The target is a bacterial protein from Planctomycetota, annotated as polyhydroxyalkanoic acid synthase; the chain shown may be one domain of it. The site spans a helix, a loop and a neighboring β-strand.

Target sequence: MPAFKTEVPHSLGKDAATQRLKDFLDRIAEHYKDQISHLEGDWDENVLTFSLTTYGFTITGKLTVEEDAARVEGQLPLAAVAFRGRIEQSIADELRQELERPA

The binder is a nanobody, numbered sequentially rather than by an antibody scheme.

Starting sequence: QVQLVESGGGLVRPGGSLRLSCAASGSIIIFDTMGWYRQAPGKQRELVARITSGGSTEYADSVKGRFTISRDNAKNAVYLQMNSLKPEDTAVYYCNAKARSRRYLFYWGQGTQVTVSS

In silico complex, binder last:
């Protein structure tokens, strides 16, 4: 399975950044509502395991929130590999928006 | 895997009525929120109505007084009664279901066309 990954730095610390990202999937669902048919997620402390389906392709991944960065890694089907860069950039942009939002 | 299946769309004249139905197959989970959104050509998908598992409702201003949302938790289904339909109600109507308790779950149906035309 082709992989994707991205990392967004932050200065909030793990607990504050995790709290900010608790609604991350809700914001993804709202922002991309015309493109996503299924979205599932499961938080375990500072780690979000997620699955989303867009245009018939299912993408899976894990978001790990650390003291100074939020890291995403995951898998995409071979048919979606041409979109790897866009997927990475979209995830990074959404993470950055949440982490850089004024408190 | 959960699937949301819509039915009840169609062609109707202004002033007419339609009843949309949506059932969640493949799951025994009672969703926190179920609802209906719509999308007209060239426009973004917008909320029409939503209802919580406890029965609290929310409606878009453009449909208040004309549309009624209801749900049957035992059937895992949501319904939209649409009365006094107008040409402006023409859109694809999408069923939505969301759960947020332990796991985040978010699903769209494939949509059903509603066309209001004289």
């Amino acid at each position: 399975m082709p992989a994707f990954k991205t990392e967004v730095p932050h200065s909030l610390g793990k607990d504050a950044a995790t709290q900010r990202l608790k609604d991350f999937l809700d914001r993804i669902a709202e922002h991309y509502k015309d493109q996503i048919s299924h979205l599932e997620g499961d938080w375990d402390e500072n780690v979000l395991t997620f699955s989303l389906t867009t245009y018939g392709f299912t993408i899976t991944g894990k978001l790990t929130v650390e003291e100074d960065a939020a890291r995403v890694e995951g898998q995409l089907p071979l048919a979606a590999v041409a979109f790897r860069g866009r997927i990475e950039q979209s995830i990074a942009d959404e993470l950055r928006q949440e982490l850089e939002r004024p408190a | 895997q959960v699937q949301l299946v819509e039915s009840g769309g169609g062609l109707v004249r202004p002033g007419g009525s339609l009843r949309l139905s949506c059932a969640a197959s493949g799951s025994i989970i009672i969703f926190d929120t179920m609802g209906w959104y719509r999308q007209a050509p060239g426009k973004q998908r917008e909320l029409v109505a939503r209802i919580t598992s406890g029965g609290s409702t929310e409606y878009a201003d453009s449909v208040k007084g004309r549309f009624t949302i209801s749900r049957d938790n035992a059937k895992n289904a949501v319904y939209l009664q649409m009365n006094s339909l107008k040409p402006e109600d023409t859109a694809v109507y999408y069923c939505n279901a969301k759960a947020r308790s332990r796991r985040y779950l978010f699903y769209w149906g494939q949509g059903t066309q509603v066309t209001v035309s004289s």

All structures and binding effects here are computed, not measured.

Initially, the binder's CDR3 loop and framework W108 run along the target's strand, pairing backbones with S37, L39 and G41. Binder side chains reach the target's helix at D23, L25, D26 and A29, and its strand at H38 and E40.

Edited residues are always the binder's, and the residues they touch are the target's. Each variant is made from and compared with the working design, the best so far, which changes only where stated.

Y104 lies against L25, D26, L39 and G41 and hydrogen-bonds to D26; Y107 contacts H38 and bonds to E40. Is predicted binding diminished in the Y104→E + Y107→H variant?

Result: Yes, greatly, and no reliable pose emerges. Glutamate probably suits neither the leucines nor acidic D26, though the histidine may contribute.

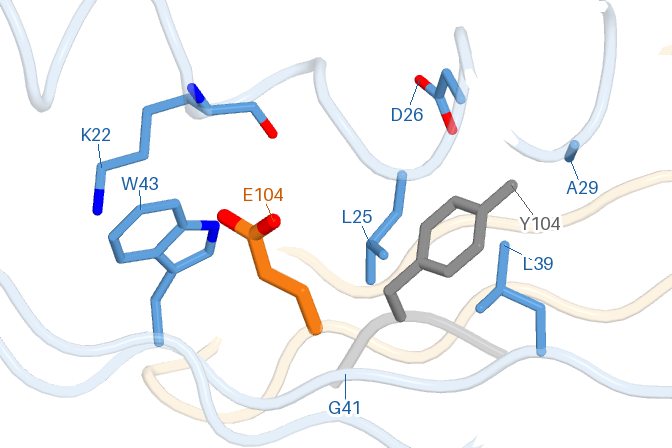
Y104→E near target L25, D26 and L39, with the old side chain gray, the new orange and target residues blue. Each close-up shows one of several predicted models, with close polar atoms joined by dashes; the description keeps to bonds found in a majority of the models.

R100 forms a salt bridge with D23, L105 rests on E40, and Y104 covers the leucines. Does R100→N + Y104→R + L105→R represent a predicted improvement?

Result: No, a large regression, with placement uncertain. Extra positive charge apparently cannot make up for the lost nonpolar packing and salt bridge.

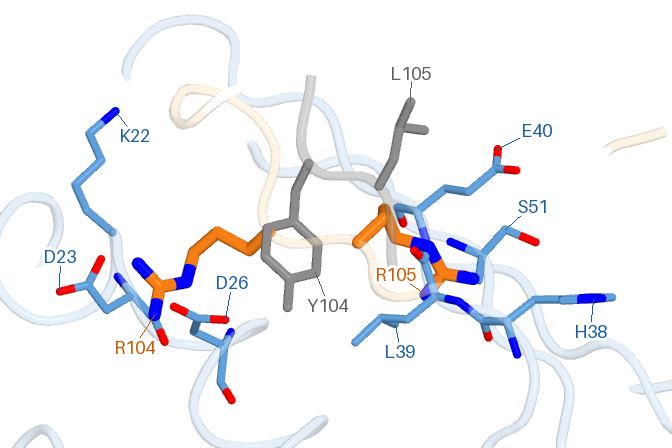
Y104→R + L105→R, overlaid on the earlier pose, near target D23, D26 and E40.

L105 and Y107 both lean on E40. Can you tell whether L105→N + Y107→K improves or worsens modelled binding?

Result: It worsens it sharply, leaving no dependable pose. Asparagine favors β-strands poorly and may disturb the backbone pairing.

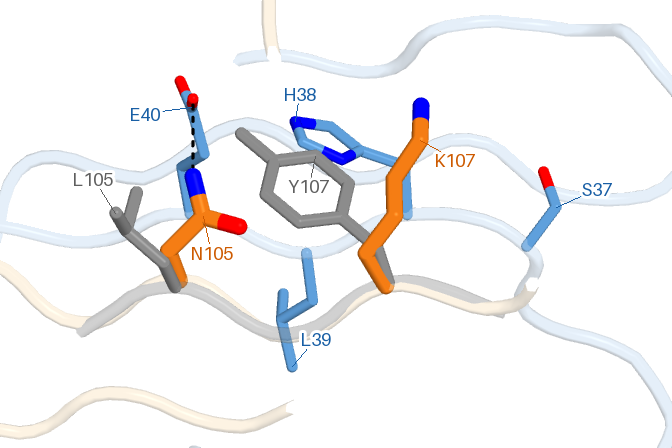
L105→N + Y107→K beside target H38 and E40.

Y104 reaches L25 and L39, while L105 and Y107 cover E40. Is computed binding diminished by Y104→G + L105→K + Y107→N?

Result: Yes, severely; the binder cannot be placed with confidence. Glycine at 104 plausibly leaves the leucines uncovered and the loop looser.

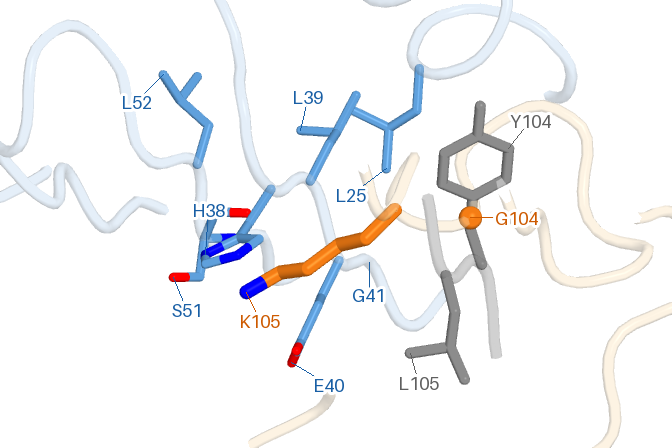
Y104→G + L105→K, overlaid on the earlier pose, near target L25, L39 and E40.

The binder's T33, in CDR1, has no lasting contact; F106 sits against A29 and L39. Is T33→E + F106→Y a predicted improvement?

Result: No, it is about level. The binder's E33 stays unengaged, Y106 adds contact with I36, and R100 loses its bridge to D23. The spot seems to tolerate another aromatic ring.

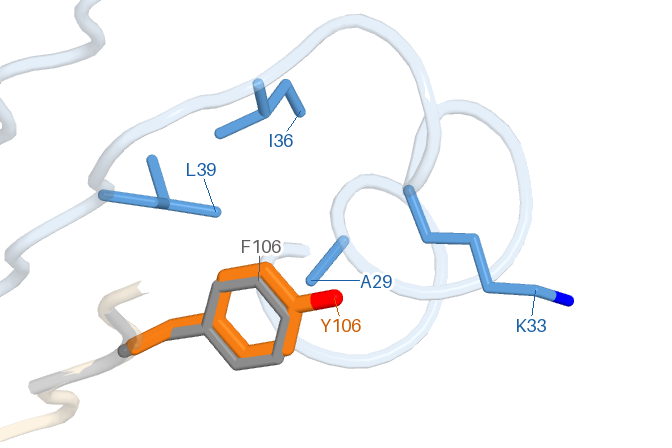
F106→Y among target A29, K33, I36 and L39.

R100 and R103 pair with D23 and E40, respectively. Does R100→Q + R103→D improve or worsen predicted binding?

Result: It worsens it greatly, and no trustworthy pose remains. Both salt bridges are forfeited, and the aspartate likely repels E40.

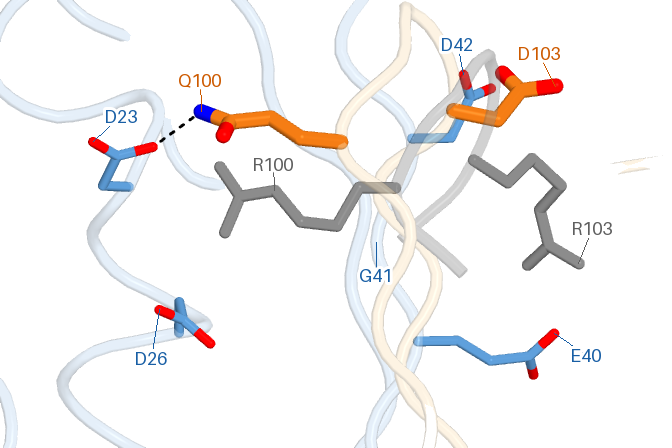
R100→Q + R103→D near target D23, E40 and D42.

K98 forms a salt bridge with D26, and L105 rests on E40. Is modelled binding diminished by K98→R + L105→V?

Result: No, it is enhanced, and this becomes the working design. R98 keeps the bridge, while V105 only grazes L39 and E40. Arginine may engage the acid better, or valine may steady the strand.

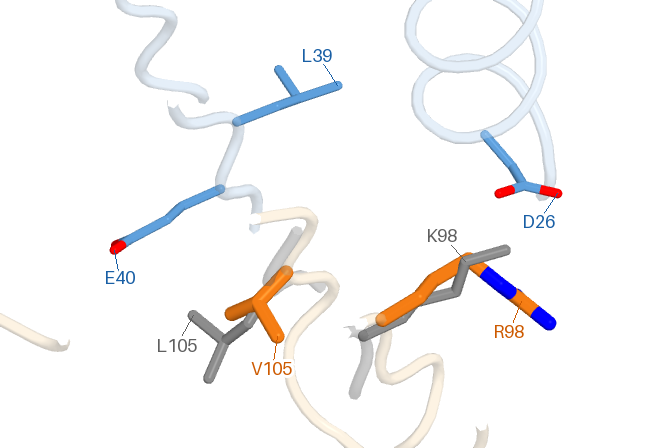
K98→R + L105→V near target D26, L39 and E40.

V105 brushes L39 and E40; F106 nestles against A29, K33 and L39. Does V105→R + F106→T represent a computed improvement?

Result: No, a steep regression without a credible pose. Threonine is probably too small to replace the ring, and arginine may not suit position 105.

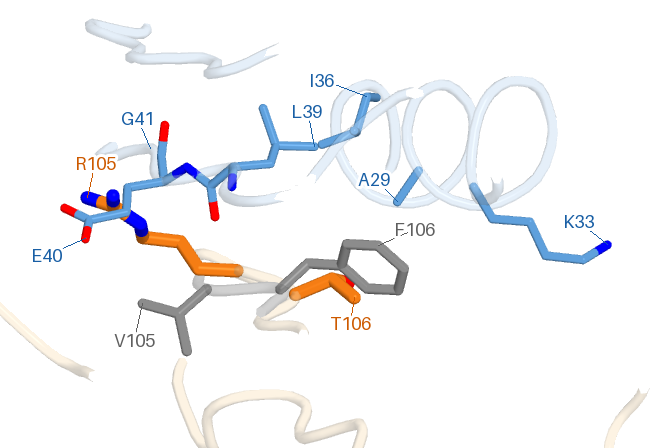
V105→R + F106→T, overlaid on the earlier pose, near target A29, L39 and E40.

R98 and Y104 both bond to D26, and F106 contacts A29, K33 and L39. Is predicted binding better or worse with R98→K + Y104→F + F106→Y?

Result: Worse. K98 keeps the bridge, but F104 lacks the hydrogen bond to D26. Y106 bonds to the A29 backbone, while it and binder W108 lose hold of K33. These small losses may add up.

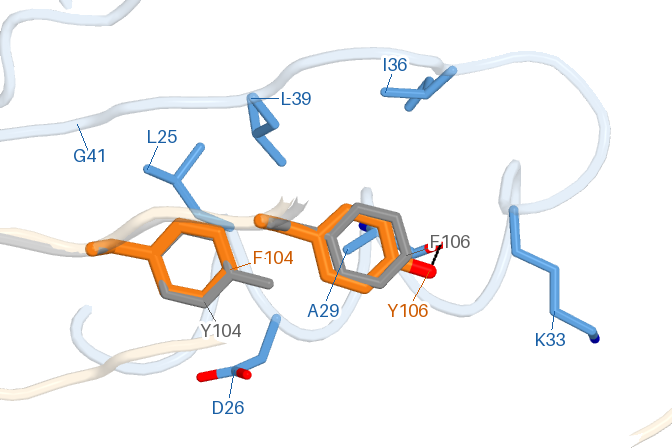
Y104→F + F106→Y near target L25, D26, A29 and L39.

R98 pairs with D26, and the Y104 and F106 rings share L39. Is computed binding diminished by R98→S + Y104→M + F106→L?

Result: Yes, heavily, with no convincing pose. Flexible nonpolar chains may substitute poorly for rings, but the salt bridge is removed too.

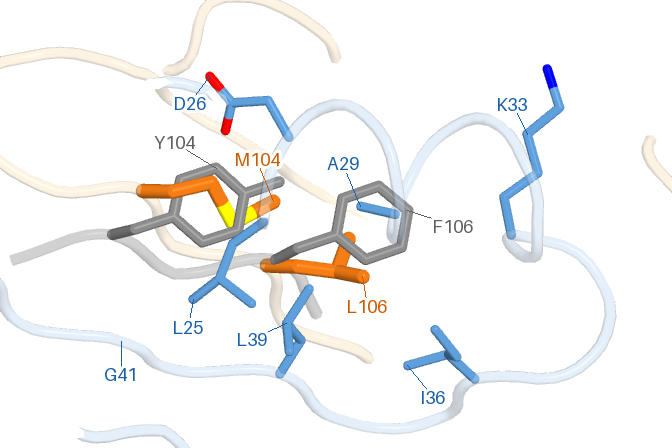
Y104→M + F106→L near target L25, A29 and L39.

R102 skims D42; Y107 lies on H38 and E40, hydrogen-bonding to the latter. Is R102→I + Y107→F a predicted improvement?

Result: No, a regression. I102 still skims D42, and F107 keeps only H38. Losing the hydroxyl or a positive charge near this acidic strand could be responsible.

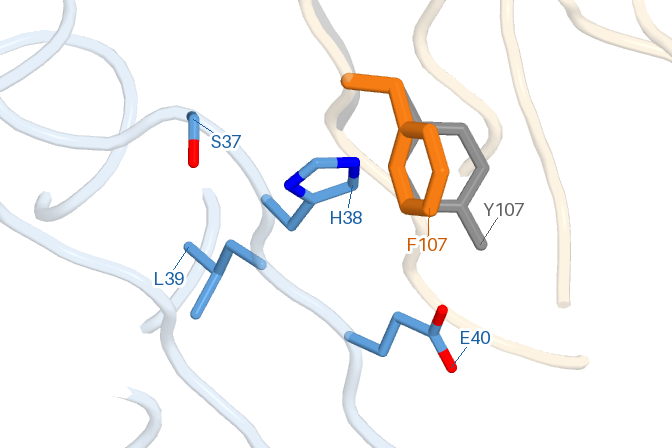
Y107→F beside target H38 and E40.

Y107 again starts against H38 and E40. Does Y107→R alone improve or worsen modelled binding?

Result: It improves it, and R107 enters the working design. Arginine lies against H38 and hydrogen-bonds to it, so the bond to E40 is dispensable. Added positive charge may also suit the acidic surroundings.

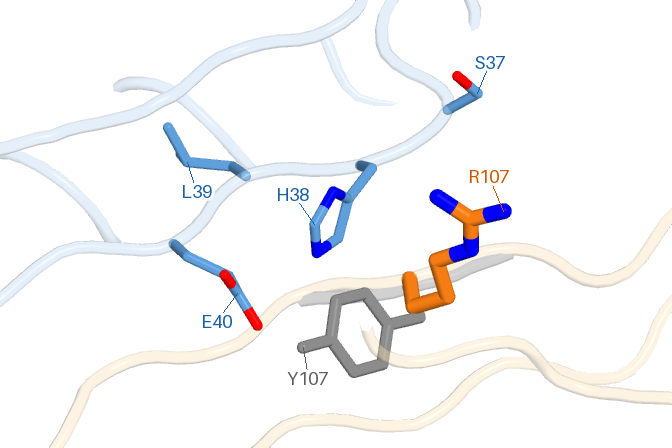
Y107→R beside target H38 and E40.

F106 now touches A29, K33, I36 and L39. Is predicted binding diminished by F106→A?

Result: Yes, drastically, and the pose becomes uncertain. This lone edit suggests that bulk between the target's helix and strand anchors the interface.

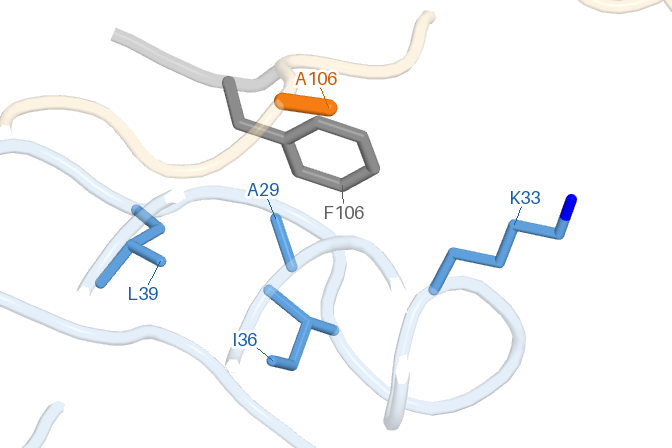
F106→A, overlaid on the earlier pose, among target A29, K33, I36 and L39.

R103 bridges to E40 and touches D42, F106 sits by A29 and L39, and R107 holds H38. Does R103→S + F106→Y + R107→Y represent a computed improvement?

Result: No, a major regression with no reliable placement. Each tyrosine has appeared in a well-placed design, so suspicion falls on losing R103, compounded by losing R107.

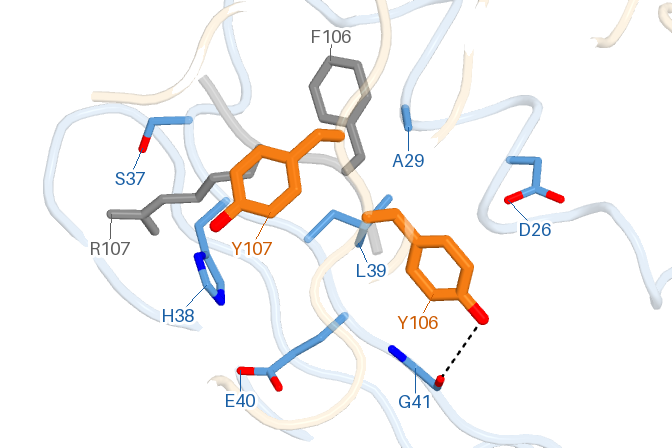
F106→Y + R107→Y near target A29, H38 and L39.

Y104 hydrogen-bonds to D26, F106 lies between helix and strand, and R107 bonds to H38. Does Y104→F + F106→W + R107→G improve or worsen predicted binding?

Result: It improves it, and all three edits join the working design. F104 keeps its packing without the D26 bond, and W106 contacts A29, K33 and I36. G107 hardly reaches the target, but binder V2 gains a backbone hydrogen bond to E40, while R98 loses a bridge to E30. The larger ring may fit better, and glycine may make room for the binder's N-terminus.

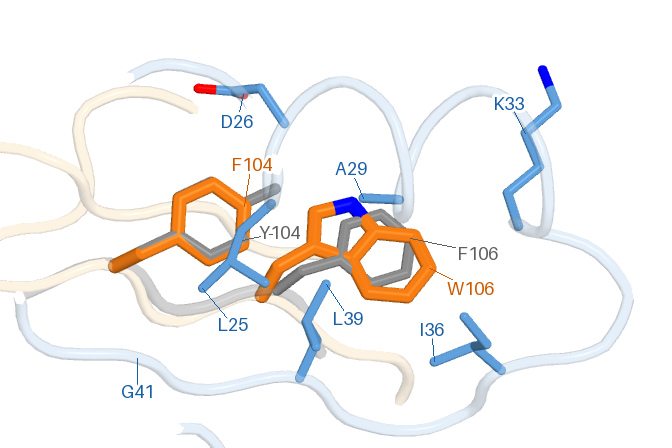
Y104→F + F106→W near target L25, A29, K33 and I36.

R102 grazes D42, R103 pairs with E40, and F104 covers L25, D26 and L39. Is modelled binding diminished by R102→K + R103→K + F104→R?

Result: Yes, greatly. K102 remains peripheral, K103 keeps the bridge, and R104 pairs with D23 and D26. However, the leucine packing disappears and R98 loses D26, suggesting that new salt bridges cannot replace the ring.

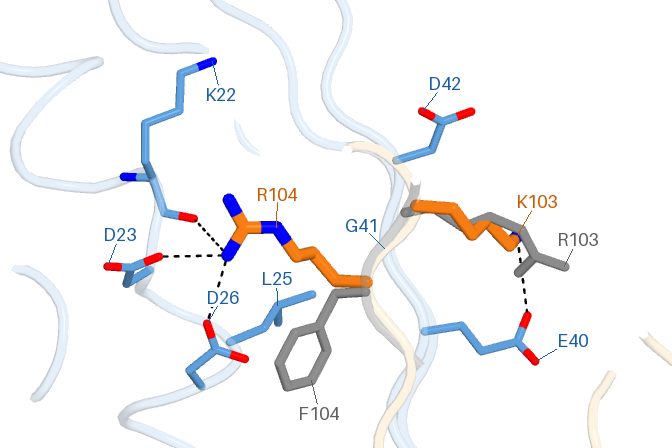
R103→K + F104→R near target D23, L25, D26 and E40.

R98 bridges to D26, V105 rests on E40, and G107 brushes S37 and H38. Is R98→S + V105→I + G107→F a predicted improvement?

Result: No, a large regression. I105 keeps E40 and F107 lies on H38, but S98 has no stable partner. Binder Q1 and V2 also lose their bonds to H38 and E40, perhaps crowded by the ring.

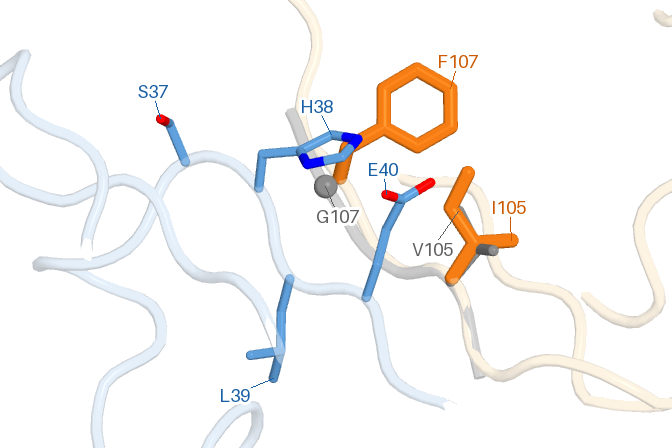
V105→I + G107→F beside target H38 and E40.

R98 and R103 pair with D26 and E40, and W106 contacts A29, K33 and I36. Does R98→K + R103→S + W106→Y improve or worsen computed binding?

Result: It worsens it substantially. K98 retains its bridge, S103 offers only a hydrogen bond to D42, and Y106 touches A29 and L39 but leaves K33 and I36. Binder W108 loses its bond to I36. Weaker charge pairing and a smaller ring probably both matter.

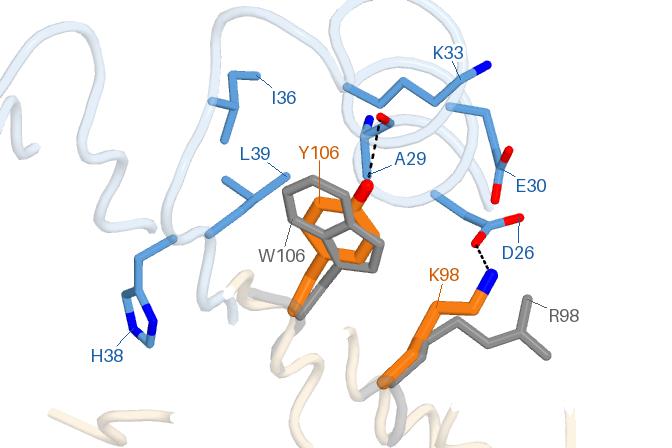
R98→K + W106→Y near target D26, A29, K33 and I36.

R102 skims D42, F104 covers the leucines, and W106 reaches I36. Is predicted binding diminished by R102→N + F104→N + W106→T?

Result: Yes, severely, with no dependable pose. Small polar side chains presumably leave both nonpolar patches unfilled.

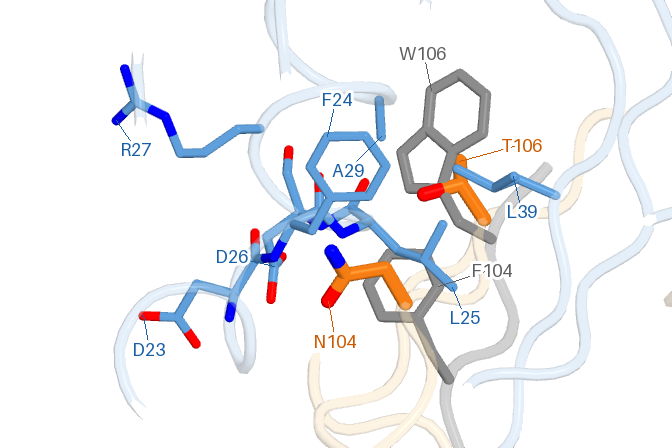
F104→N + W106→T, overlaid on the earlier pose, near target L25, A29 and L39.

The best design overall carries K98→R + Y104→F + L105→V + F106→W + Y107→G. It is predicted to bind far better than the start, with a confidently modelled interface.

Final sequence: QVQLVESGGGLVRPGGSLRLSCAASGSIIIFDTMGWYRQAPGKQRELVARITSGGSTEYADSVKGRFTISRDNAKNAVYLQMNSLKPEDTAVYYCNARARSRRFVWGWGQGTQVTVSS

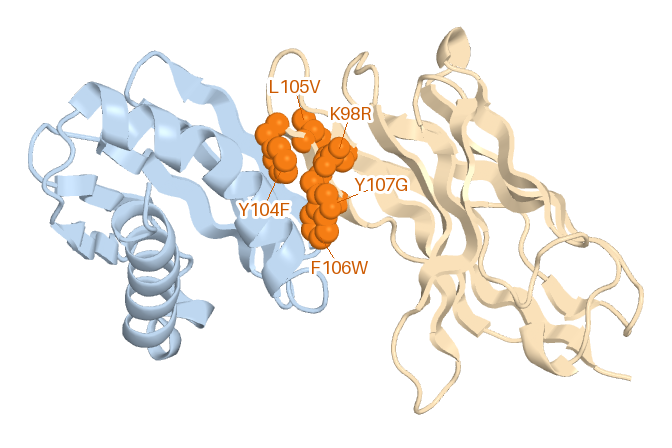
The final complex, target pale blue and binder pale orange, with changed side chains as orange spheres.

For this target, the predictions favor a binder that pairs backbones with the target's S37, L39 and G41 through its own positions 108, 106 and 104. They favor aromatic rings at 104, over the target's L25 and L39, and at 106, against its A29, K33 and I36. Phenylalanine and tryptophan serve best here, though they arrived together. Around the rings, they favor arginines at binder 98, 100 and 103, facing the target's D26 and E40, and a nonpolar residue such as valine at 105. Binder position 107 can take arginine to engage the target's H38, or glycine, which may admit the N-terminus. The changes to avoid are replacing either ring with a small or charged residue, making 105 polar, and removing the positive charges that meet the target's acids.